Target, barnase inhibitor from Bergeyella cardium (possibly one domain of it): MNLYIDFVDIGDSEDFYTQLKEKLNLPESFNHSPEALLDYISTEVEHPLHIEFINMSVEQLDTFEDLLTALEDTEEEVEGFSFSYYLEQYED

Starting binder, a nanobody: EVQLVESGGGQVETGGSLRLSCQASGSDLDYKVMAWFRQRPGKEREFVATIRRRRGRKTYGSSVKGRFTISRDNAKSTVYLQMNSLKPEDTAVYYCYANKNGYSSWGQGTQVTVSS

In silico complex, binder last:
Amino acid sequence: MNLYIDFVDIGDSEDFYTQLKEKLNLPESFNHSPEALLDYISTEVEHPLHIEFINMSVEQLDTFEDLLTALEDTEEEVEGFSFSYYLEQYED
Amino acid sequence: EVQLVESGGGQVETGGSLRLSCQASGSDLDYKVMAWFRQRPGKEREFVATIRRRRGRKTYGSSVKGRFTISRDNAKSTVYLQMNSLKPEDTAVYYCYANKNGYSSWGQGTQVTVSS
Repeated sequence: MNLYIDFVDIGDSEDFYTQLKEKLNLPESFNHSPEALLDYISTEVEHPLHIEFINMSVEQLDTFEDLLTALEDTEEEVEGFSFSYYLEQYED
Repeated sequence: EVQLVESGGGQVETGGSLRLSCQASGSDLDYKVMAWFRQRPGKEREFVATIRRRRGRKTYGSSVKGRFTISRDNAKSTVYLQMNSLKPEDTAVYYCYANKNGYSSWGQGTQVTVSS
């Protein structure tokens, strides 16, 4: 499964989890935390899973640093999960 | 307060190379994100390259990928931009950017001019 999160409309953490919950059809009560997302990735979703963030700004790299690091760490620990992000105007 | 000082700008011919430096004053290398932006004549400031403190991951604007390389020296609190295969379109003021604990800082800029 490929999950794309478009950061063009994301101003803060709340906006991110709103888009995430909509795309994954998660309940409104889903916790807005990296821990809840990582538990979901590890236990609730079928693999292979790729998550990709697109159109991130440099300011958003700071805002979401803990989330990015957590996803990168999870990529190393969970077989069948991969994670990439791209800034607006650039590809990895 | 963080002060960023860019250096290494100048004039070079098409196909040439320059190396920009950005020194962060009074701090070690605990910034979450350091970056280079540029402002071409009559244009808005645009993203060039970033480097994250954690994991050292680098990203580049599509117009510079493969030609520019960002790097950092933790011991000197310095970030670099190696610019190769320069084109007239790269003519701009290049700005250093750093973010620490939600506070963004910008350098004063260094002029890069690429002649045809």

The site on the target is mostly helical, with two strand residues and a loop beside the helices. It offers two kinds of surface. One is acidic: D62, E65, E72 and D73 lie along the helices, with D66 and E76 close by. The other is greasy: V58, L61 and L68 on the helices, and L87 on a strand. Y85, Q89, Y90 and D92 complete the patch.

The starting nanobody meets the acidic part largely with CDR2, where R52, R54, R55 and R57 all form salt bridges. K32 in CDR1 lies against E65. The greasy part is covered by V33 in CDR1, the framework residues F37 and F47, T50 and T59 in CDR2, and Y97 in CDR3. N99, also in CDR3, touches D62.

Binder residues are numbered sequentially along the chain, not by an antibody scheme. Every structure and every outcome here is a computer prediction, and no experiment stands behind any of them. Each variant is compared with the baseline, the best design so far.

## Variant 1: V33A and Y97R

This variant shortens a CDR1 valine to alanine and swaps a CDR3 tyrosine for arginine. Together the substitutions are expected to reduce affinity greatly. In the baseline, V33 rests against the target's L61 and D62, while Y97 covers V58. With both changed, the model no longer finds a placement it can trust, so no new contacts can be read. A likely reason is the loss of greasy surface, since alanine is smaller than valine and arginine brings a charge to a nonpolar neighbor. The pair can't be split into separate effects, and the baseline stays as it was.

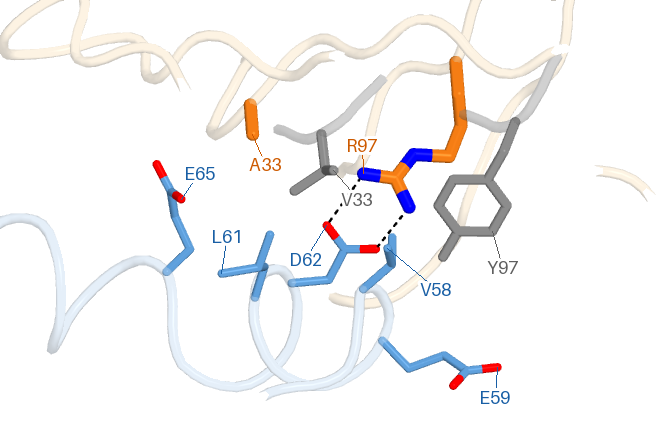
V33A and Y97R, with old side chains gray, new ones orange and target residues V58, E59, L61, D62 and E65 blue. Each close-up shows one of several predicted models, with close polar atoms joined by dashes; only those that persist from model to model count as bonds in the text.

## Variant 2: R52K

Here a CDR2 arginine becomes lysine, which keeps the positive charge. The variant is expected to reduce affinity by a wide margin. R52 is a busy residue in the baseline: it forms salt bridges with E65 and E72, lies against L68, and hydrogen-bonds to T69 and Y85. The lysine variant gives no dependable pose. Charge alone therefore seems not to be enough, perhaps because lysine's single amine can't serve as many partners as arginine's broader, flat group. R52 stays.

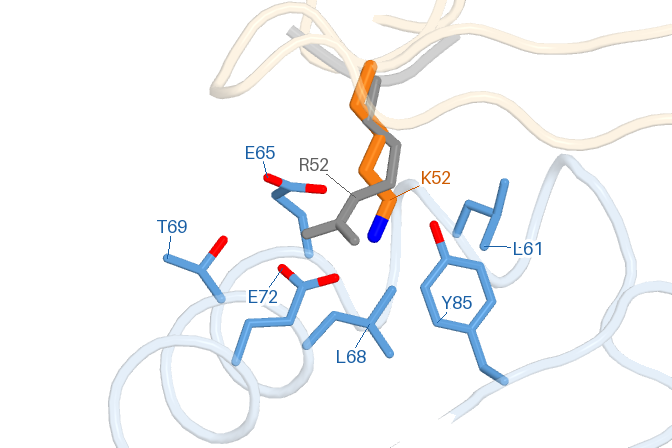
R52K laid onto the earlier design's pose, with target residues L61, E65, L68, T69, E72 and Y85.

## Variant 3: N99S

In CDR3, asparagine 99 is replaced by the smaller serine. This substitution is expected to enhance affinity, and S99 joins the baseline. N99 sits against the target's D62, and so does S99. What is new is nearby: the backbone of N101 now hydrogen-bonds to D62. The smaller side chain may let the loop settle closer to that aspartate, though this is only an inference.

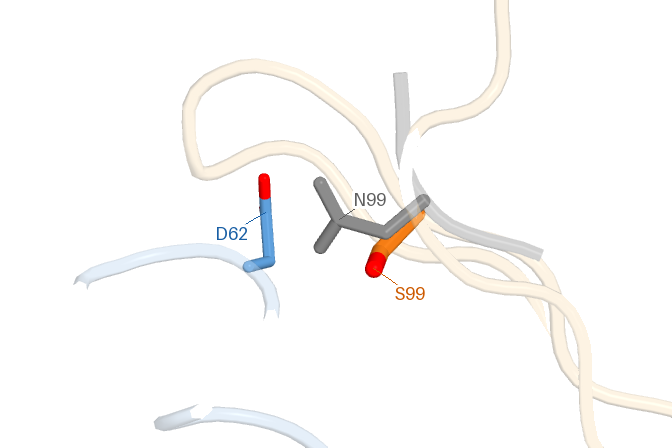
N99S beside target residue D62.

## Variant 4: R55D and S99Y

One substitution turns a CDR2 arginine into aspartate, and the other puts a large tyrosine at the newly changed CDR3 position. The combination is expected to reduce affinity severely. R55 contacts E72 and forms salt bridges with E72, D73 and E76, while S99 touches D62. The variant has no reliable pose to compare. Reversing the charge at 55, in front of three acids, is a plausible cause, but tyrosine's bulk at 99 could matter too, and this variant can't separate them. Neither change is kept.

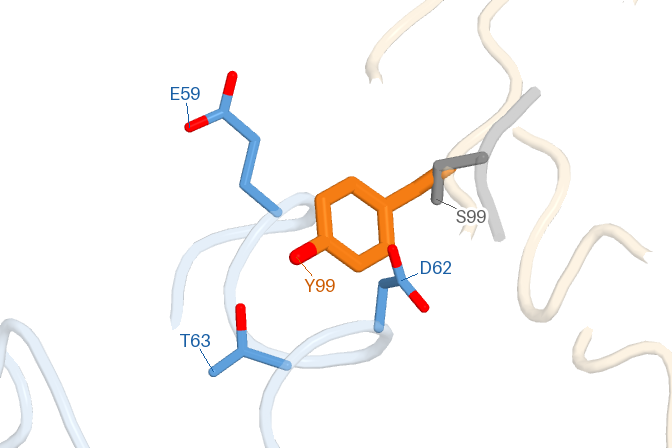
S99Y laid onto the earlier design's pose, with target residues E59, D62 and T63.

## Variant 5: Y103H

Late in CDR3, tyrosine 103 becomes histidine. The predicted affinity is essentially unchanged, so the baseline keeps Y103. Before and after, the residue makes only marginal contact with D62. Both side chains are at the edge of the interface, which fits the lack of any clear effect.

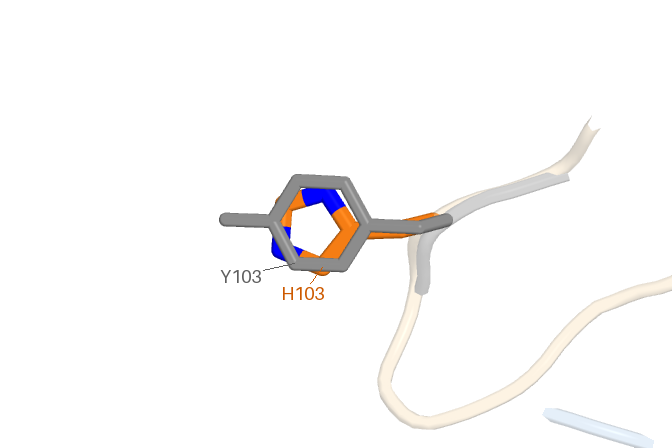
Y103H, with no target residue close enough to be drawn.

## Variant 6: R52V

Position 52 now receives valine, which is shorter and uncharged. The change is expected to reduce affinity strongly. V52 only grazes L61 and Y85, and the salt bridges to E65 and E72 are gone, along with the contacts to L68, T69 and Y85. Other basic residues partly step in: K32 forms salt bridges with D62 and E65, and R53 forms one with E65. That replacement charge evidently doesn't make up for the loss in the prediction. The arginine is retained.

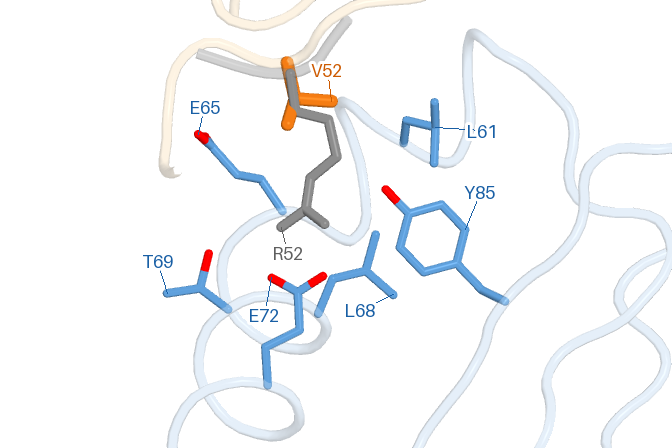
R52V with target residues L61, E65, L68, T69, E72 and Y85.

## Variant 7: R52N and R57V

Two CDR2 arginines change at once, one to asparagine and one to valine. A large drop in affinity is predicted. In the baseline, R52 makes its wide set of contacts, and R57 lies against E72 and forms a salt bridge with it. The variant yields no pose worth interpreting. Removing two positive charges from an acidic surface is a reasonable explanation, but the share owed to each position is unknown. Both arginines remain.

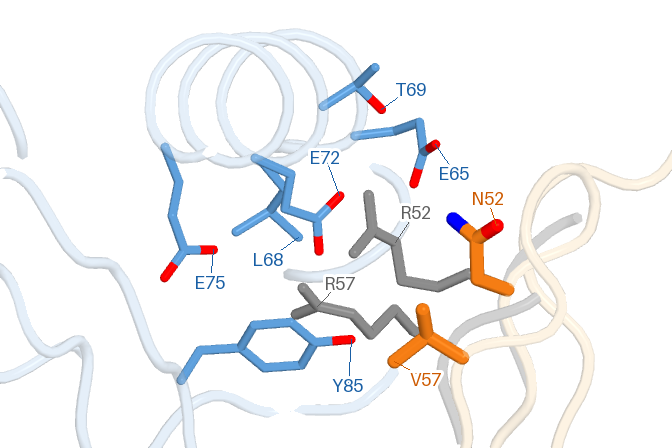
R52N and R57V laid onto the earlier design's pose, with target residues E65, L68, T69, E72, E75 and Y85.

## Variant 8: R52K on the S99 baseline

The lysine substitution returns, this time in the design that carries S99. It is expected to reduce affinity, though less drastically than in the starting design. Now the pose can be read: K52 keeps a salt bridge with E72 but loses the one with E65, as well as its contacts with L68, T69 and Y85. F47 gains a contact with Q89. The result supports the earlier inference that lysine supplies the charge but not arginine's reach across several partners. The baseline doesn't change.

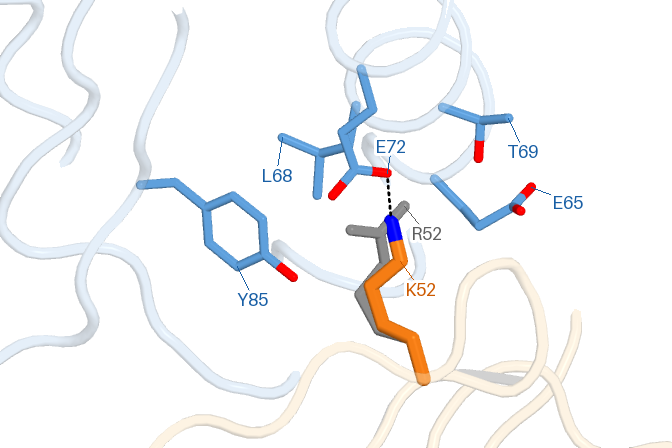
R52K with target residues E65, L68, T69, E72 and Y85.

## Variant 9: R52N

This variant tests asparagine at position 52 by itself. It is expected to reduce affinity heavily. N52 has only faint contact with E72 and Y85, and R54 also loses its contact with E65. Asparagine is polar but short and neutral, so it probably can't replace a long, charged side chain facing two glutamates. It also shows that asparagine at 52 is predicted to be harmful without any change at 57. R52 stays in place.

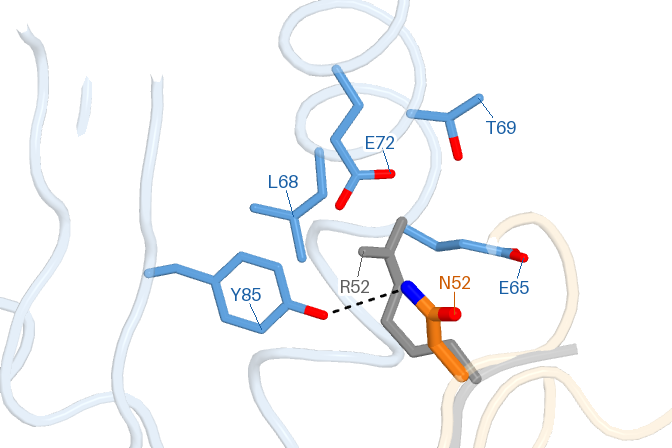
R52N with target residues E65, L68, T69, E72 and Y85.

## Variant 10: R52H

Histidine is the next residue placed at 52. Affinity is again expected to fall sharply. The model offers no trustworthy arrangement for H52, so its contacts can't be described. Histidine is shorter than arginine and mostly uncharged at neutral pH, which would leave E65 and E72 poorly answered. The baseline is unchanged.

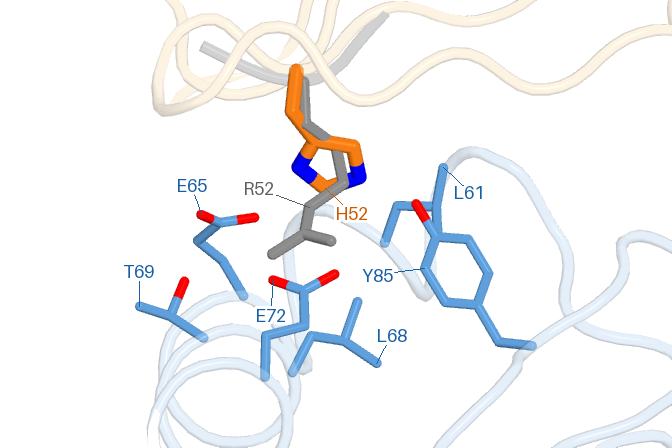
R52H laid onto the earlier design's pose, with target residues L61, E65, L68, T69, E72 and Y85.

## Variant 11: R55D

The aspartate seen earlier at position 55 is now tried alone. It is expected to reduce affinity, by a plain but not extreme amount. R55's salt bridges with E72, D73 and E76 disappear, and D55 sits near E72 with the same negative charge. R54 picks up a hydrogen bond to T69, which doesn't rescue the prediction. Like charges repel, so the direction of the result makes sense. R55 is kept.

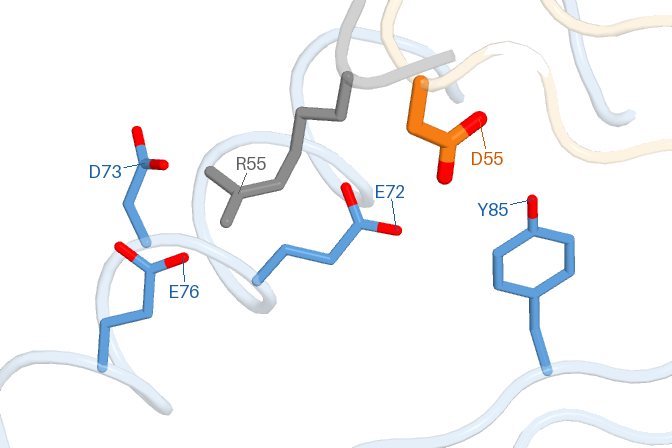
R55D with target residues E72, D73, E76 and Y85.

## Variant 12: T50R

At the start of CDR2, threonine 50 becomes arginine. The variant is expected to reduce affinity greatly. T50 is a small residue resting on L61, and with arginine there the model loses confidence in the pose. A long, charged side chain is probably a poor match for a spot beside a leucine, even on a target this acidic. T50 remains.

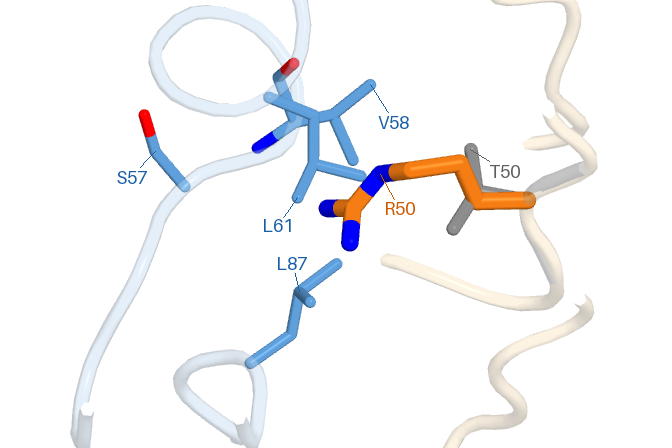
T50R laid onto the earlier design's pose, with target residues S57, V58, L61 and L87.

## Variant 13: A35P

Alanine 35, in CDR1, is replaced by proline. A large loss of affinity is predicted. A35 has only slight contact with V58, and the proline variant has no dependable pose. With so little contact to lose, the cause may lie within the nanobody, where proline is bulkier and more rigid than alanine. The contacts can't confirm this, and A35 stays.

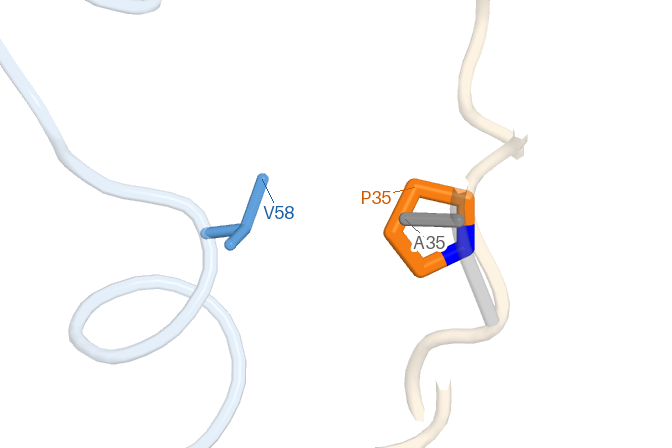
A35P beside target residue V58.

## Variant 14: R53P

In CDR2, arginine 53 becomes proline. The substitution is expected to enhance affinity, and P53 enters the baseline. R53 has no steady contact with the target, whereas P53 rests against E65. Elsewhere the picture is mixed. A35 now meets V58, and the K100 backbone hydrogen-bonds to D62, but K32 and R54 lose their contacts with E65, and R55 loses its contact with E72. One inference is that an arginine without a partner is cheap to replace, but the contacts don't fully explain the gain.

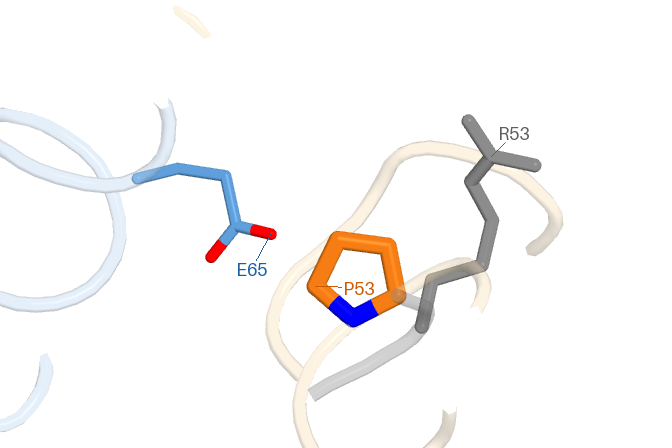
R53P beside target residue E65.

## Variant 15: S99A

Serine 99 loses its hydroxyl and becomes alanine. Predicted affinity stays about level, so S99 is retained. The serine hydrogen-bonds to D62 and lies against it, while A99 hardly reaches it. The backbone hydrogen bonds from K100 and G102 to D62 also vanish, yet R54 gains a salt bridge with D66. That new charge pairing may offset the losses.

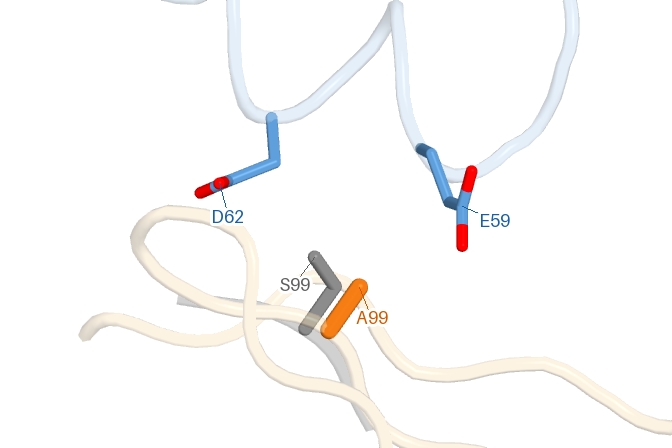
S99A with target residues E59 and D62.

## Variant 16: L29V and K100Q

This variant trims a CDR1 leucine to valine and exchanges a CDR3 lysine for neutral glutamine. Together they are expected to enhance affinity, and both enter the baseline. Position 29 has no steady target contact before or after. Position 100 hydrogen-bonds to D62 through its backbone in either form, so that link doesn't depend on the side chain. The listed contacts don't explain the gain, and neither substitution can be credited alone.

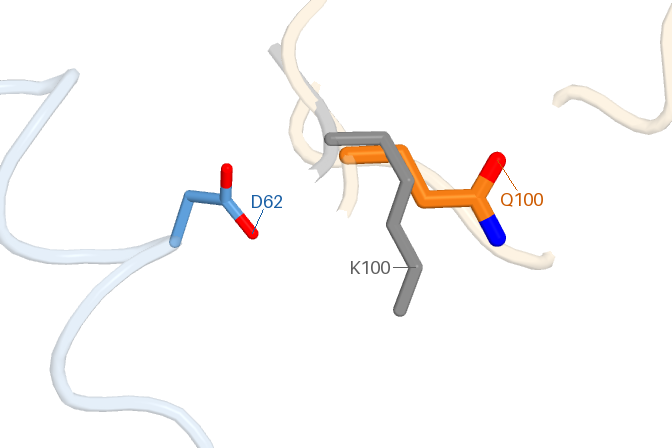
K100Q beside target residue D62.

## Variant 17: R52D and R57M

Two CDR2 arginines change again, to aspartate at 52 and methionine at 57. The pair is expected to reduce affinity very strongly. R52 pairs with E65 and E72, lies on L68 and hydrogen-bonds to Y85; R57 pairs with E72 and touches Y85. The variant's pose is too uncertain to read. Aspartate would set a negative charge before two glutamates, a likely problem, though methionine's part remains unresolved. The baseline keeps both arginines.

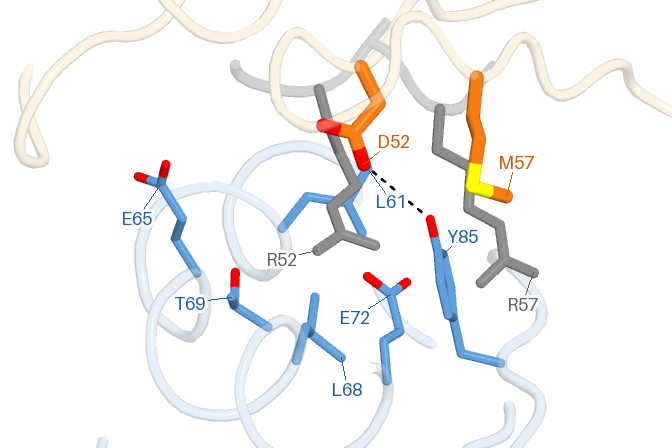
R52D and R57M with target residues L61, E65, L68, T69, E72 and Y85.

## The best design

The best design carries L29V, R53P, N99S and K100Q. It is predicted to bind far better than the starting nanobody, with a confidently modelled interface.

EVQLVESGGGQVETGGSLRLSCQASGSDVDYKVMAWFRQRPGKEREFVATIRPRRGRKTYGSSVKGRFTISRDNAKSTVYLQMNSLKPEDTAVYYCYASQNGYSSWGQGTQVTVSS

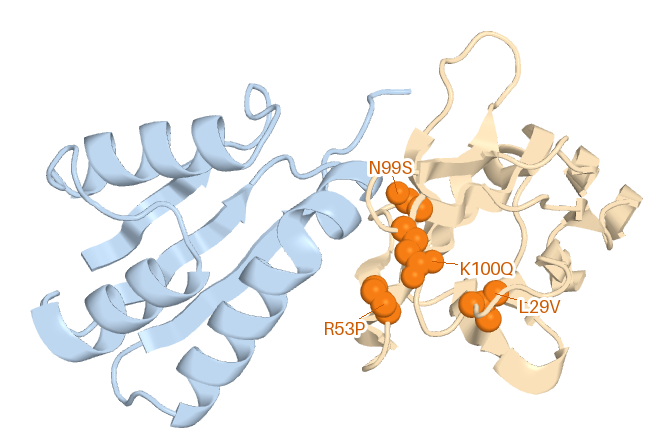
The whole complex, with the target pale blue, the binder pale orange, and the side chains that differ from the starting design as orange spheres.

## What this target wants from a binder

The predictions favor arginine at position 52 above all. Lysine, valine, asparagine and histidine are each expected to weaken binding there, and aspartate fares badly alongside a change at 57. The position calls for positive charge and for reach, across E65, E72, L68 and Y85 together. Arginine also suits 55, facing D73, where aspartate is predicted to hurt. R57 pairs with E72 and looks worth keeping, but it has only been changed together with R52.

Positive charge isn't welcome everywhere. Next to L61, position 50 favors a small residue such as threonine over arginine. V33, F37, F47, T59 and Y97 cover V58, L61 and L87, which suggests keeping nonpolar or aromatic surface there, although V33 and Y97 have only been tested as a pair, and F37, F47 and T59 not at all.

Near D62, the CDR3 loop works largely through the backbone at 100, 101 and 102. Small residues suit position 99: serine is predicted to beat asparagine, and alanine roughly matches serine. Tyrosine there remains doubtful, having been tried only with R55D.

Proline depends on its setting, favored at 53 and disfavored at 35. The broad advice is to match the acids with well-placed arginines, keep the greasy patch covered, and avoid negative charge facing E65, E72 and D73.